# Side-chain changes in a nanobody modelled against Glutaredoxin-8

The starting design was a 113-residue nanobody (VHH) that sat across a strand and the neighbouring helices of Glutaredoxin-8 from Saccharomycodaceae. Binding was never measured; all structures and outcomes described here are computational predictions.

Target sequence: MSSKLDIARDLVSKNKFFQLTAAWCPDCVYTYRIYDKFGIKSKFAFFDVADLDRRSREYQEYRDAFTKVAGGVTNLPTVFVNGKFWATEAEFLKWEKNGTLEQEFKKVGLL

Starting design: DVQLQASGGGSVQAGGSLRLSCVASQNVSDFNTVGWYRQVPGSQRERVALILFGVLSYAGSVEGRFTISRDNAKNSIYLQMNNLKPEDSAVYYCRAKKSNEYWGQGTQVTVSS

The two are predicted to dock like this:
Amino acid sequence: MSSKLDIARDLVSKNKFFQLTAAWCPDCVYTYRIYDKFGIKSKFAFFDVADLDRRSREYQEYRDAFTKVAGGVTNLPTVFVNGKFWATEAEFLKWEKNGTLEQEFKKVGLL
Amino acid sequence: DVQLQASGGGSVQAGGSLRLSCVASQNVSDFNTVGWYRQVPGSQRERVALILFGVLSYAGSVEGRFTISRDNAKNSIYLQMNNLKPEDSAVYYCRAKKSNEYWGQGTQVTVSS
């Protein structure tokens, strides 16, 4: 039997671009708009916790598991690249403000 | 473009069984999330069962009675519904999701007491 932590580690490691996300999260919706603008949304594996009952033990265990994989980051979205924590919405806001979104996406192979 | 075709609904007496099927126009293994939802007129669509990156998750009201499965060779998603109750009556919709989500047209399940 695999623990939620083992599952989270596996998902992050086997998907080059992975996002822990929620459809009810405004910060996550912001990233979807960015991905659509650059035509890169299809490159991501989205683990959408809105598909889980937010009040359930299952939900909390996945949230805790992905937080551990991210080294303590609790933000949604939590974005991983090449098996490592990469960004939250805070980085995307900074890059958009500075006009460097395209550069940052190219660095990791999104563009 | 992805199309999902749901079937297998019908009328059944309480305590009976039905098996719903959903055939995808693409390889069903390409989706990270597949599932079944249901809706009664006047209510929001509710989750019944899903496979989320290979992990099974069920609504509490159907756990132990319903089983979701996927057959990649047939590009199909199934919902085996056992011990049906009148409150299970609804239109059942299948769903497949990766970066975008796709819905089937629905199939009516009617359970009479």

Numbering runs sequentially along each chain rather than by an antibody scheme, and residues belong to the binder unless marked as the target's.

CDR2 supplied most of the nonpolar contact. F53 lay against target L11, F18, A45, F46 and F47, L52 against target F47 and L52, L50 against target D51, and V55 against target I7. S57 hydrogen-bonded to target E58. In CDR3, R95 formed a salt bridge with target D51, K97 paired with target D48 and D51, and S99 rested against target K41 and F46.

## N100G

N100G in CDR3 was predicted to leave binding about as it was. The asparagine had only grazed target K41, and glycine made no stable contact, suggesting that this side chain contributed little. F53 also lost touch with target F18. The starting sequence remained the working design.

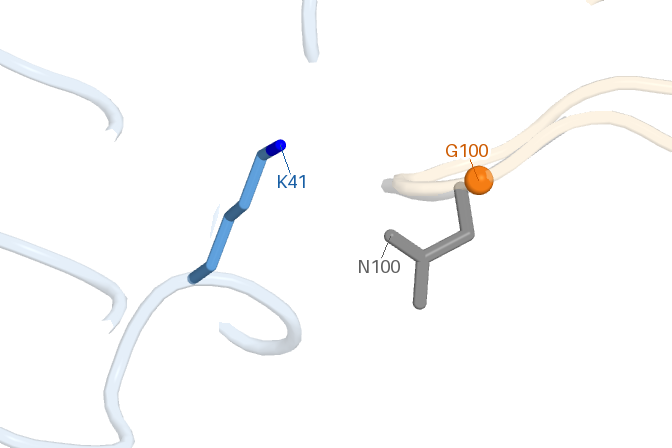
N100G beside target K41, with the old side chain in gray, the new in orange and the target in blue. Dashes in these pictures mark polar contacts in a single prediction; the text counts only contacts that most of the models share.

## N32K and S57T

In the N32K/S57T design, predicted recognition of the target was poorer than in the working design. N32 in CDR1 had brushed target A45 and F46, and S57 had hydrogen-bonded to target E58. The altered binder could not be placed reliably, so neither the added charge nor the added methyl group could be singled out. Both were dropped.

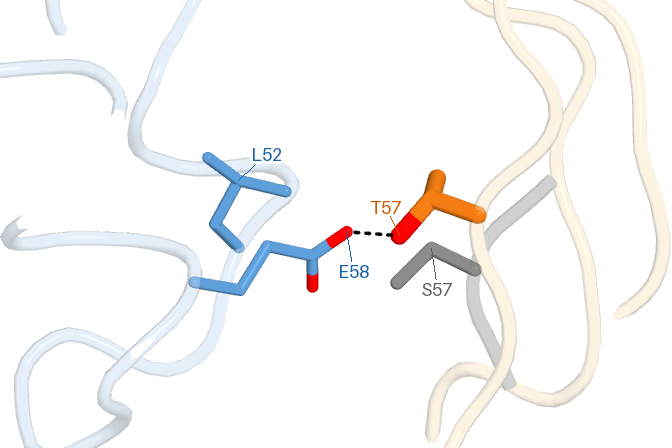
S57T with target L52 and E58.

## F53Y and L56F

With F53Y and L56F in CDR2, modelled engagement with the target likely faded. F53 had occupied the nonpolar patch around target L11 and F47, whereas L56 scarcely reached target E58. A tyrosine hydroxyl may be costly to bury in that patch, but no dependable complex emerged to show this, and L56F may have contributed. Neither was kept.

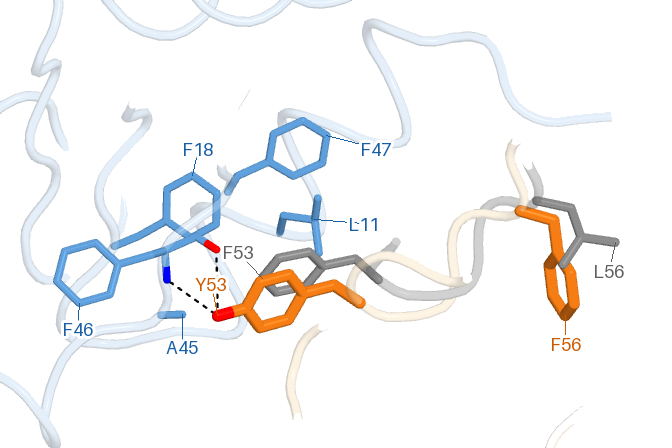
F53Y and L56F with target L11, F18, A45, F46 and F47.

## N32W and R95L

Checked in silico, N32W with R95L looked like a downgrade and was discarded. Leucine could not reproduce the salt bridge from R95 to target D51, and tryptophan added bulk where N32 had lightly met target A45 and F46. Either could have done harm, but the new contacts were too uncertain to interpret.

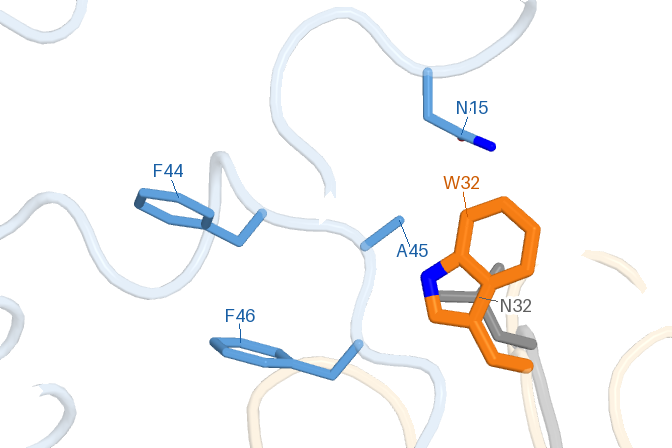
N32W with target N15, F44, A45 and F46.

## L56Y and S99D

Bearing L56Y and S99D, the binder was predicted to bind with roughly unchanged strength. Y56 remained as marginal to target E58 as leucine had been. D99 stayed against target K41, without a salt bridge, and traded target F46 for S42, while F53 lost target F18. The working design stayed as it was.

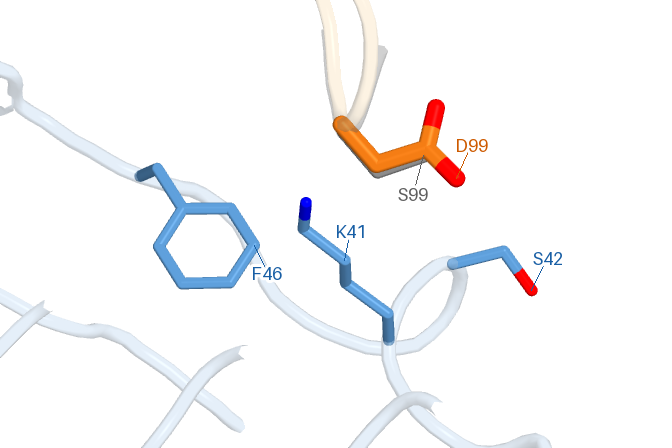
S99D with target K41, S42 and F46.

## L50H and L52M

The predicted effect of L50H and L52M in CDR2 was to strengthen binding. H50 lay against target D51, as leucine had. M52 kept the contacts with target F47 and L52 and extended to target D48 and D51, although V55 lost target I7. The longer, unbranched methionine may have followed this surface more closely. The pair was carried forward as the working design.

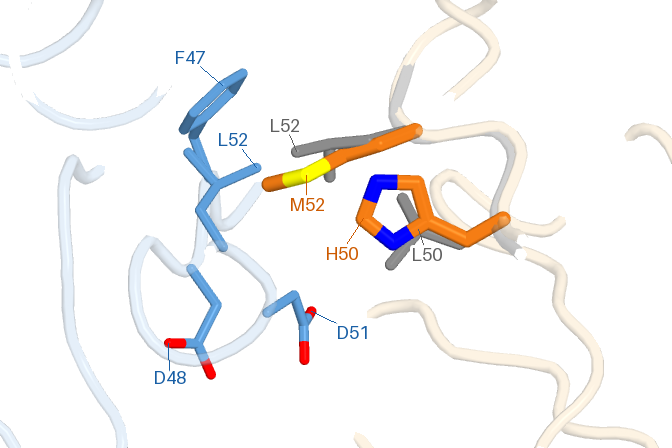
L52M and L50H with target F47, D48, D51 and L52.

## M52L

With M52L alone, predicted recognition was far poorer than in the working design. Leucine still met target F47 and L52 but no longer reached target D48 or D51. This reversal isolated position 52 and supported the inference that methionine's reach mattered, at least alongside H50. M52 was retained.

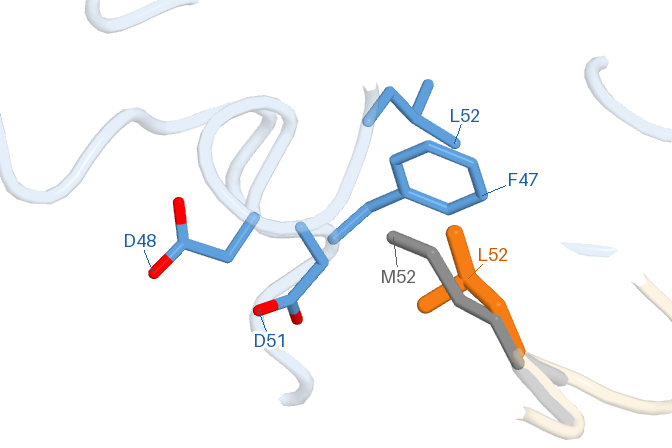
M52L with target F47, D48, D51 and L52.

## F53R

The F53R design's modelled engagement likely faded sharply. Phenylalanine had contacted target L11, F46 and F47, and with arginine the binder had no trustworthy placement. In this design, which carried H50 and S99, a charged side chain apparently could not stand in for the ring. F53 stayed.

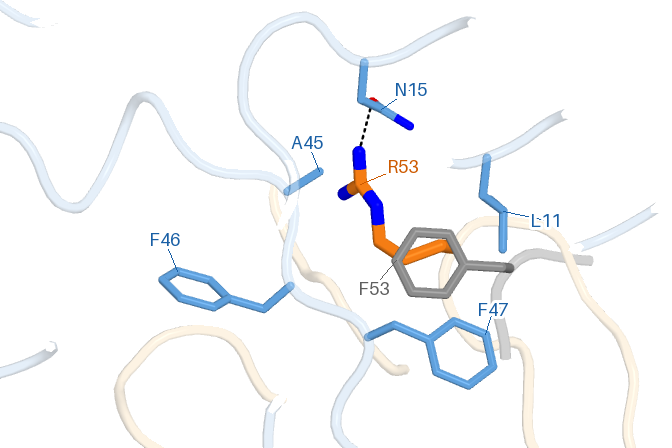
F53R with target L11, N15, A45, F46 and F47.

## V55G and S57A

In silico, V55G with S57A looked like a large downgrade and was rejected. Glycine gave up valine's light contacts with target I7 and Y62, and alanine lacked the hydroxyl that had bonded to target E58. The missing hydrogen bond and a more flexible CDR2 were both plausible causes.

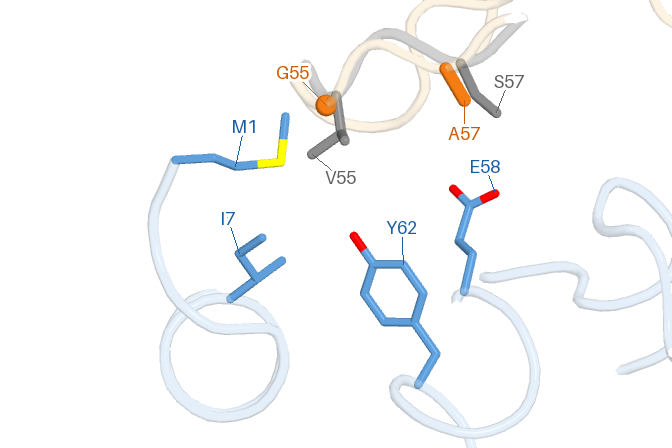
V55G and S57A with target M1, I7, E58 and Y62.

## S99Y

Bearing S99Y in CDR3, the binder was predicted to bind more strongly. Serine had rested against target K41 and F46, whereas tyrosine lay against target S42 and F46. Its broad ring probably covered the target phenylalanine better than a small polar side chain could. Y99 joined the working design.

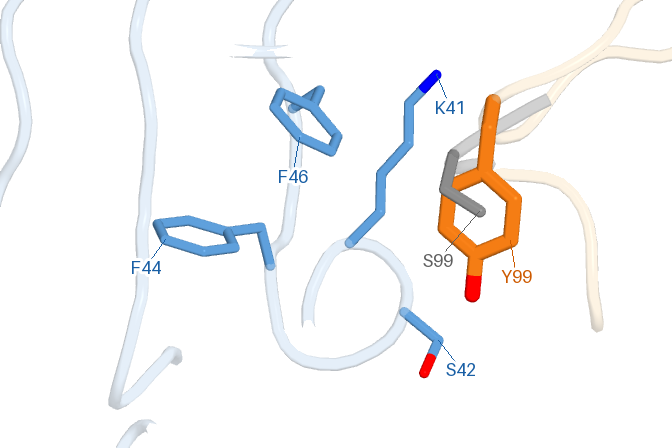
S99Y with target K41, S42, F44 and F46.

## M52L and F53R

Together, M52L and F53R were predicted to weaken binding greatly. M52 and F53 had jointly covered target L11, F46, F47, D48, D51 and L52, and replacing both left no credible bound arrangement. Each change had already been harmful alone, and Y99 did not rescue the pair, which was dropped.

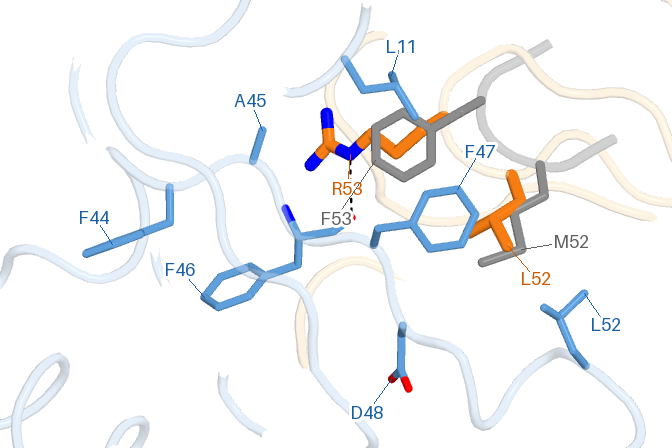
F53R and M52L with target L11, F44, A45, F46, F47, D48 and L52.

## T33S and Y99D

In the T33S/Y99D design, computed recognition was poorer than in the working design. Position 33 in CDR1 only skimmed target D51 with either side chain. D99 kept target F46 but lost target S42, and M52 slipped off target L52. Removal of the ring was the likelier cause, given the S99Y result, although T33S could not be excluded. Neither was adopted.

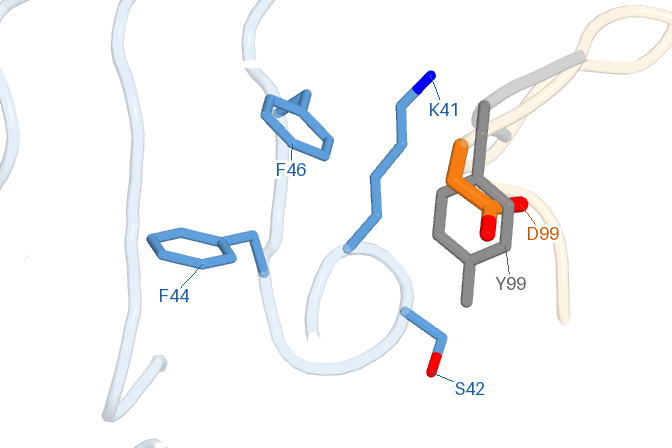
Y99D with target K41, S42, F44 and F46.

## V55A and S57F

With V55A and S57F, engagement likely faded in the model. Alanine reduced valine's contact with target I7 to a light touch on target I7 and Y62, and phenylalanine could not hydrogen-bond to target E58. M52 also lost target L52. Framework R47 gained a salt bridge to target E58 and a hydrogen bond to the backbone of target D51, and K97 settled against target D48. These gains apparently did not compensate, and the pair was set aside.

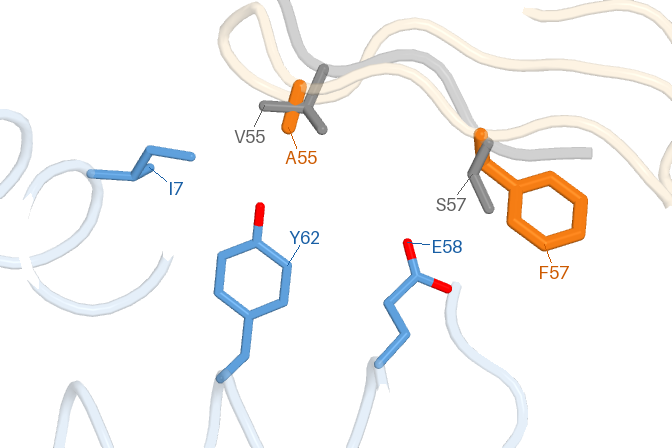
V55A and S57F with target I7, E58 and Y62.

## H50L and F53R

Checked computationally, H50L with F53R looked like an upgrade and became the working design. H50 had by now only brushed target D51 and L52, whereas leucine sat against target D51. R53 kept target F46 and F47 and exchanged target L11 for A45, presumably using its long aliphatic stem. CDR1 also engaged: N32 contacted target F46 and hydrogen-bonded to its backbone, and T33 hydrogen-bonded to target D51. Arginine had fared badly in both designs carrying H50, so its value seemed to depend on its neighbours.

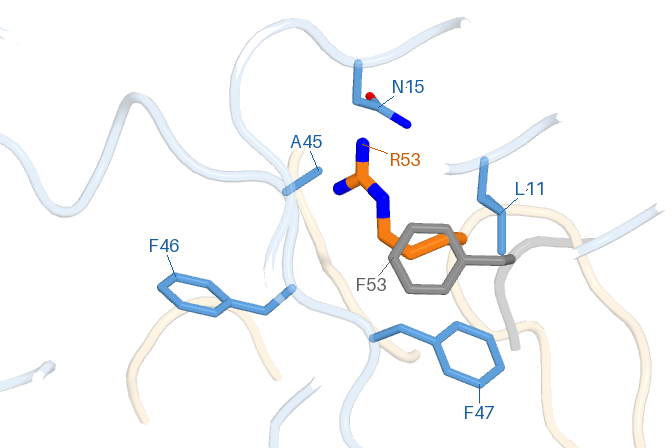
F53R with target L11, N15, A45, F46 and F47.

## M52L alongside L50 and R53

Bearing M52L in this new setting, the binder was predicted to bind far less strongly. Leucine again held target F47 and L52 but fell short of target D51. The working design's salt bridge from R47 to target E58 also disappeared, as did the contact of V55 with target I7. The preference for methionine therefore did not depend on H50, and M52 was kept.

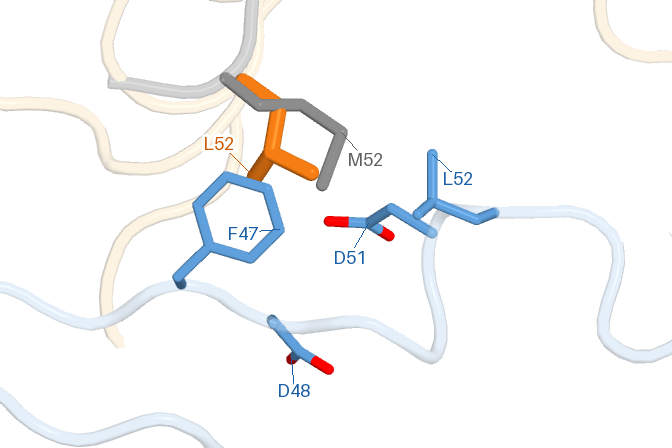
M52L with target F47, D48, D51 and L52.

## L50D

The computed effect of L50D was to weaken binding severely. Leucine had lain against target D51, so aspartate would probably have brought two negative charges together. Repulsion remained an inference, because the complex could not be modelled with confidence. L50 stayed.

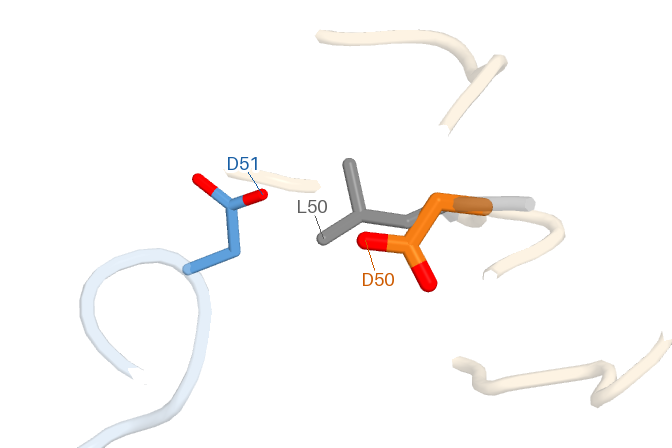
L50D with target D51.

## V28I and L56P

In the V28I/L56P design, predicted recognition improved over the working design, and both changes were carried forward. Position 28 in CDR1 had no lasting target contact before or after. Proline gave up the faint contact of L56 with target E58, and V55 lost one with target F47. The contacts did not explain the gain, although proline may have restrained CDR2 in a useful shape.

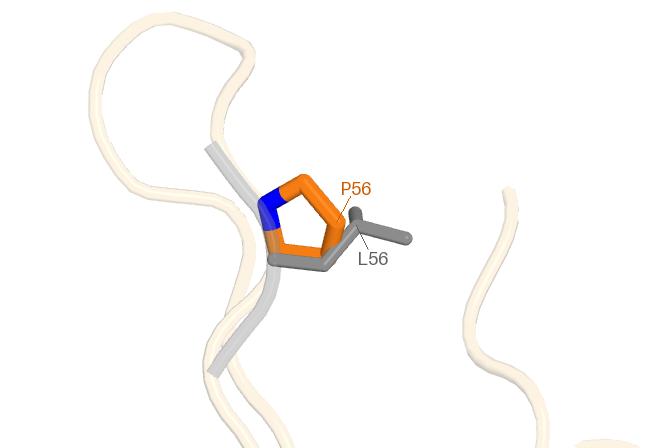
L56P, with no target residue near enough to be drawn.

## R53F and K97R

With R53F and K97R, modelled engagement likely fell steeply. F53 added target L11 to the contacts arginine had made, but N32 let go of target F46 and T33 lost its hydrogen bond to target D51. R97 kept the salt bridge to target D51 while merely resting against target D48. Losses in either CDR1 or CDR3 could have been responsible, and neither change was kept.

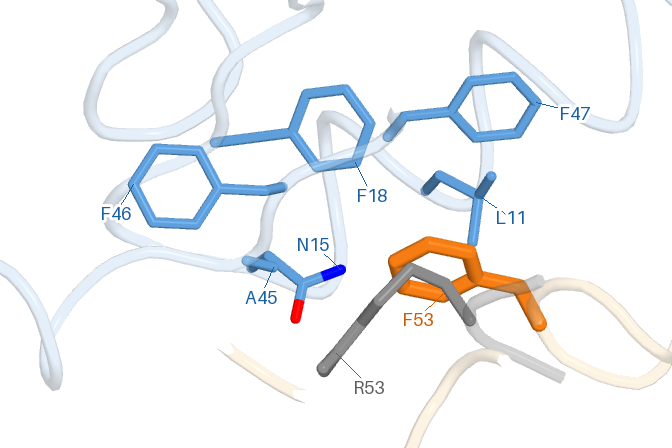
R53F with target L11, N15, F18, A45, F46 and F47.

## M52L and R53F

In silico, M52L with R53F looked like a major downgrade and was rejected. Leucine lost target D51, and F53 regained target L11 while the same CDR1 contacts disappeared. M52L alone had been very damaging without disturbing those contacts, which suggested that R53 helped hold CDR1 against the target but left its share of the outcome unknown.

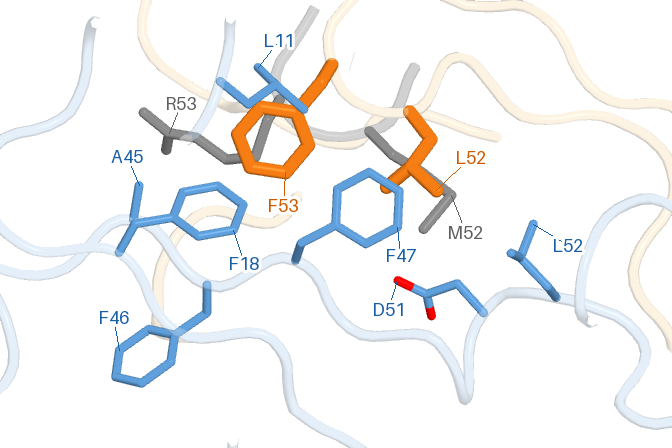
R53F and M52L with target L11, F18, A45, F46, F47, D51 and L52.

## V28I, L52M, F53R, L56P and S99Y combined

The best design overall differed from the start by these five changes. It was predicted to be a far better binder, and its interface was modelled with confidence.

Final design: DVQLQASGGGSVQAGGSLRLSCVASQNISDFNTVGWYRQVPGSQRERVALIMRGVPSYAGSVEGRFTISRDNAKNSIYLQMNNLKPEDSAVYYCRAKKYNEYWGQGTQVTVSS

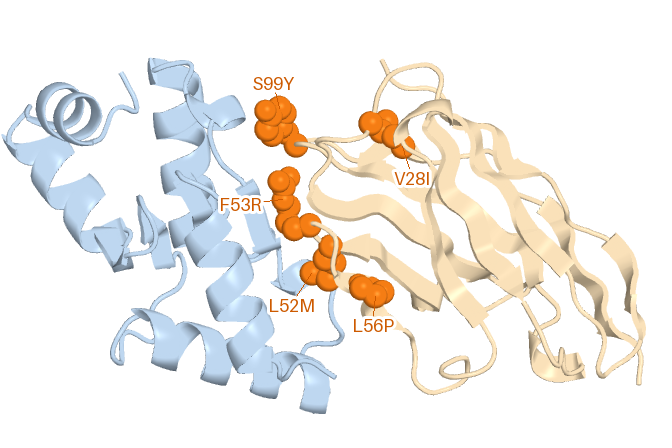
The whole final complex, with the target in pale blue, the binder in pale orange and side chains that differ from the start as orange spheres.

The predictions favored a binder that covered the target strand from A45 to D48 and complemented the nearby acidic residues. Methionine at 52 had the clearest support, spanning target F47, D51 and L52 and consistently outperforming leucine. Tyrosine was favored at 99, where it finally contacted target K41, S42 and F46 and hydrogen-bonded to the backbone of target S42. Arginine at 53 was favored only in the company of L50 and M52, an arrangement in which N32 and T33 hydrogen-bonded to the target.

Around this core, the favored design placed positive R95 and K97 at the target's D48/D51 patch, R47 and the S57 hydroxyl at target E58, and nonpolar V55 against target I7 and L11. Positions 28, 56 and 100 carried little direct contact and tolerated some change. The predictions argued against aspartate at 50, leucine at 52, and R53 combined with H50. Less certainly, because the changes came in pairs, they also disfavored shrinking V55, removing the S57 hydroxyl, enlarging N32, and replacing R95 or K97.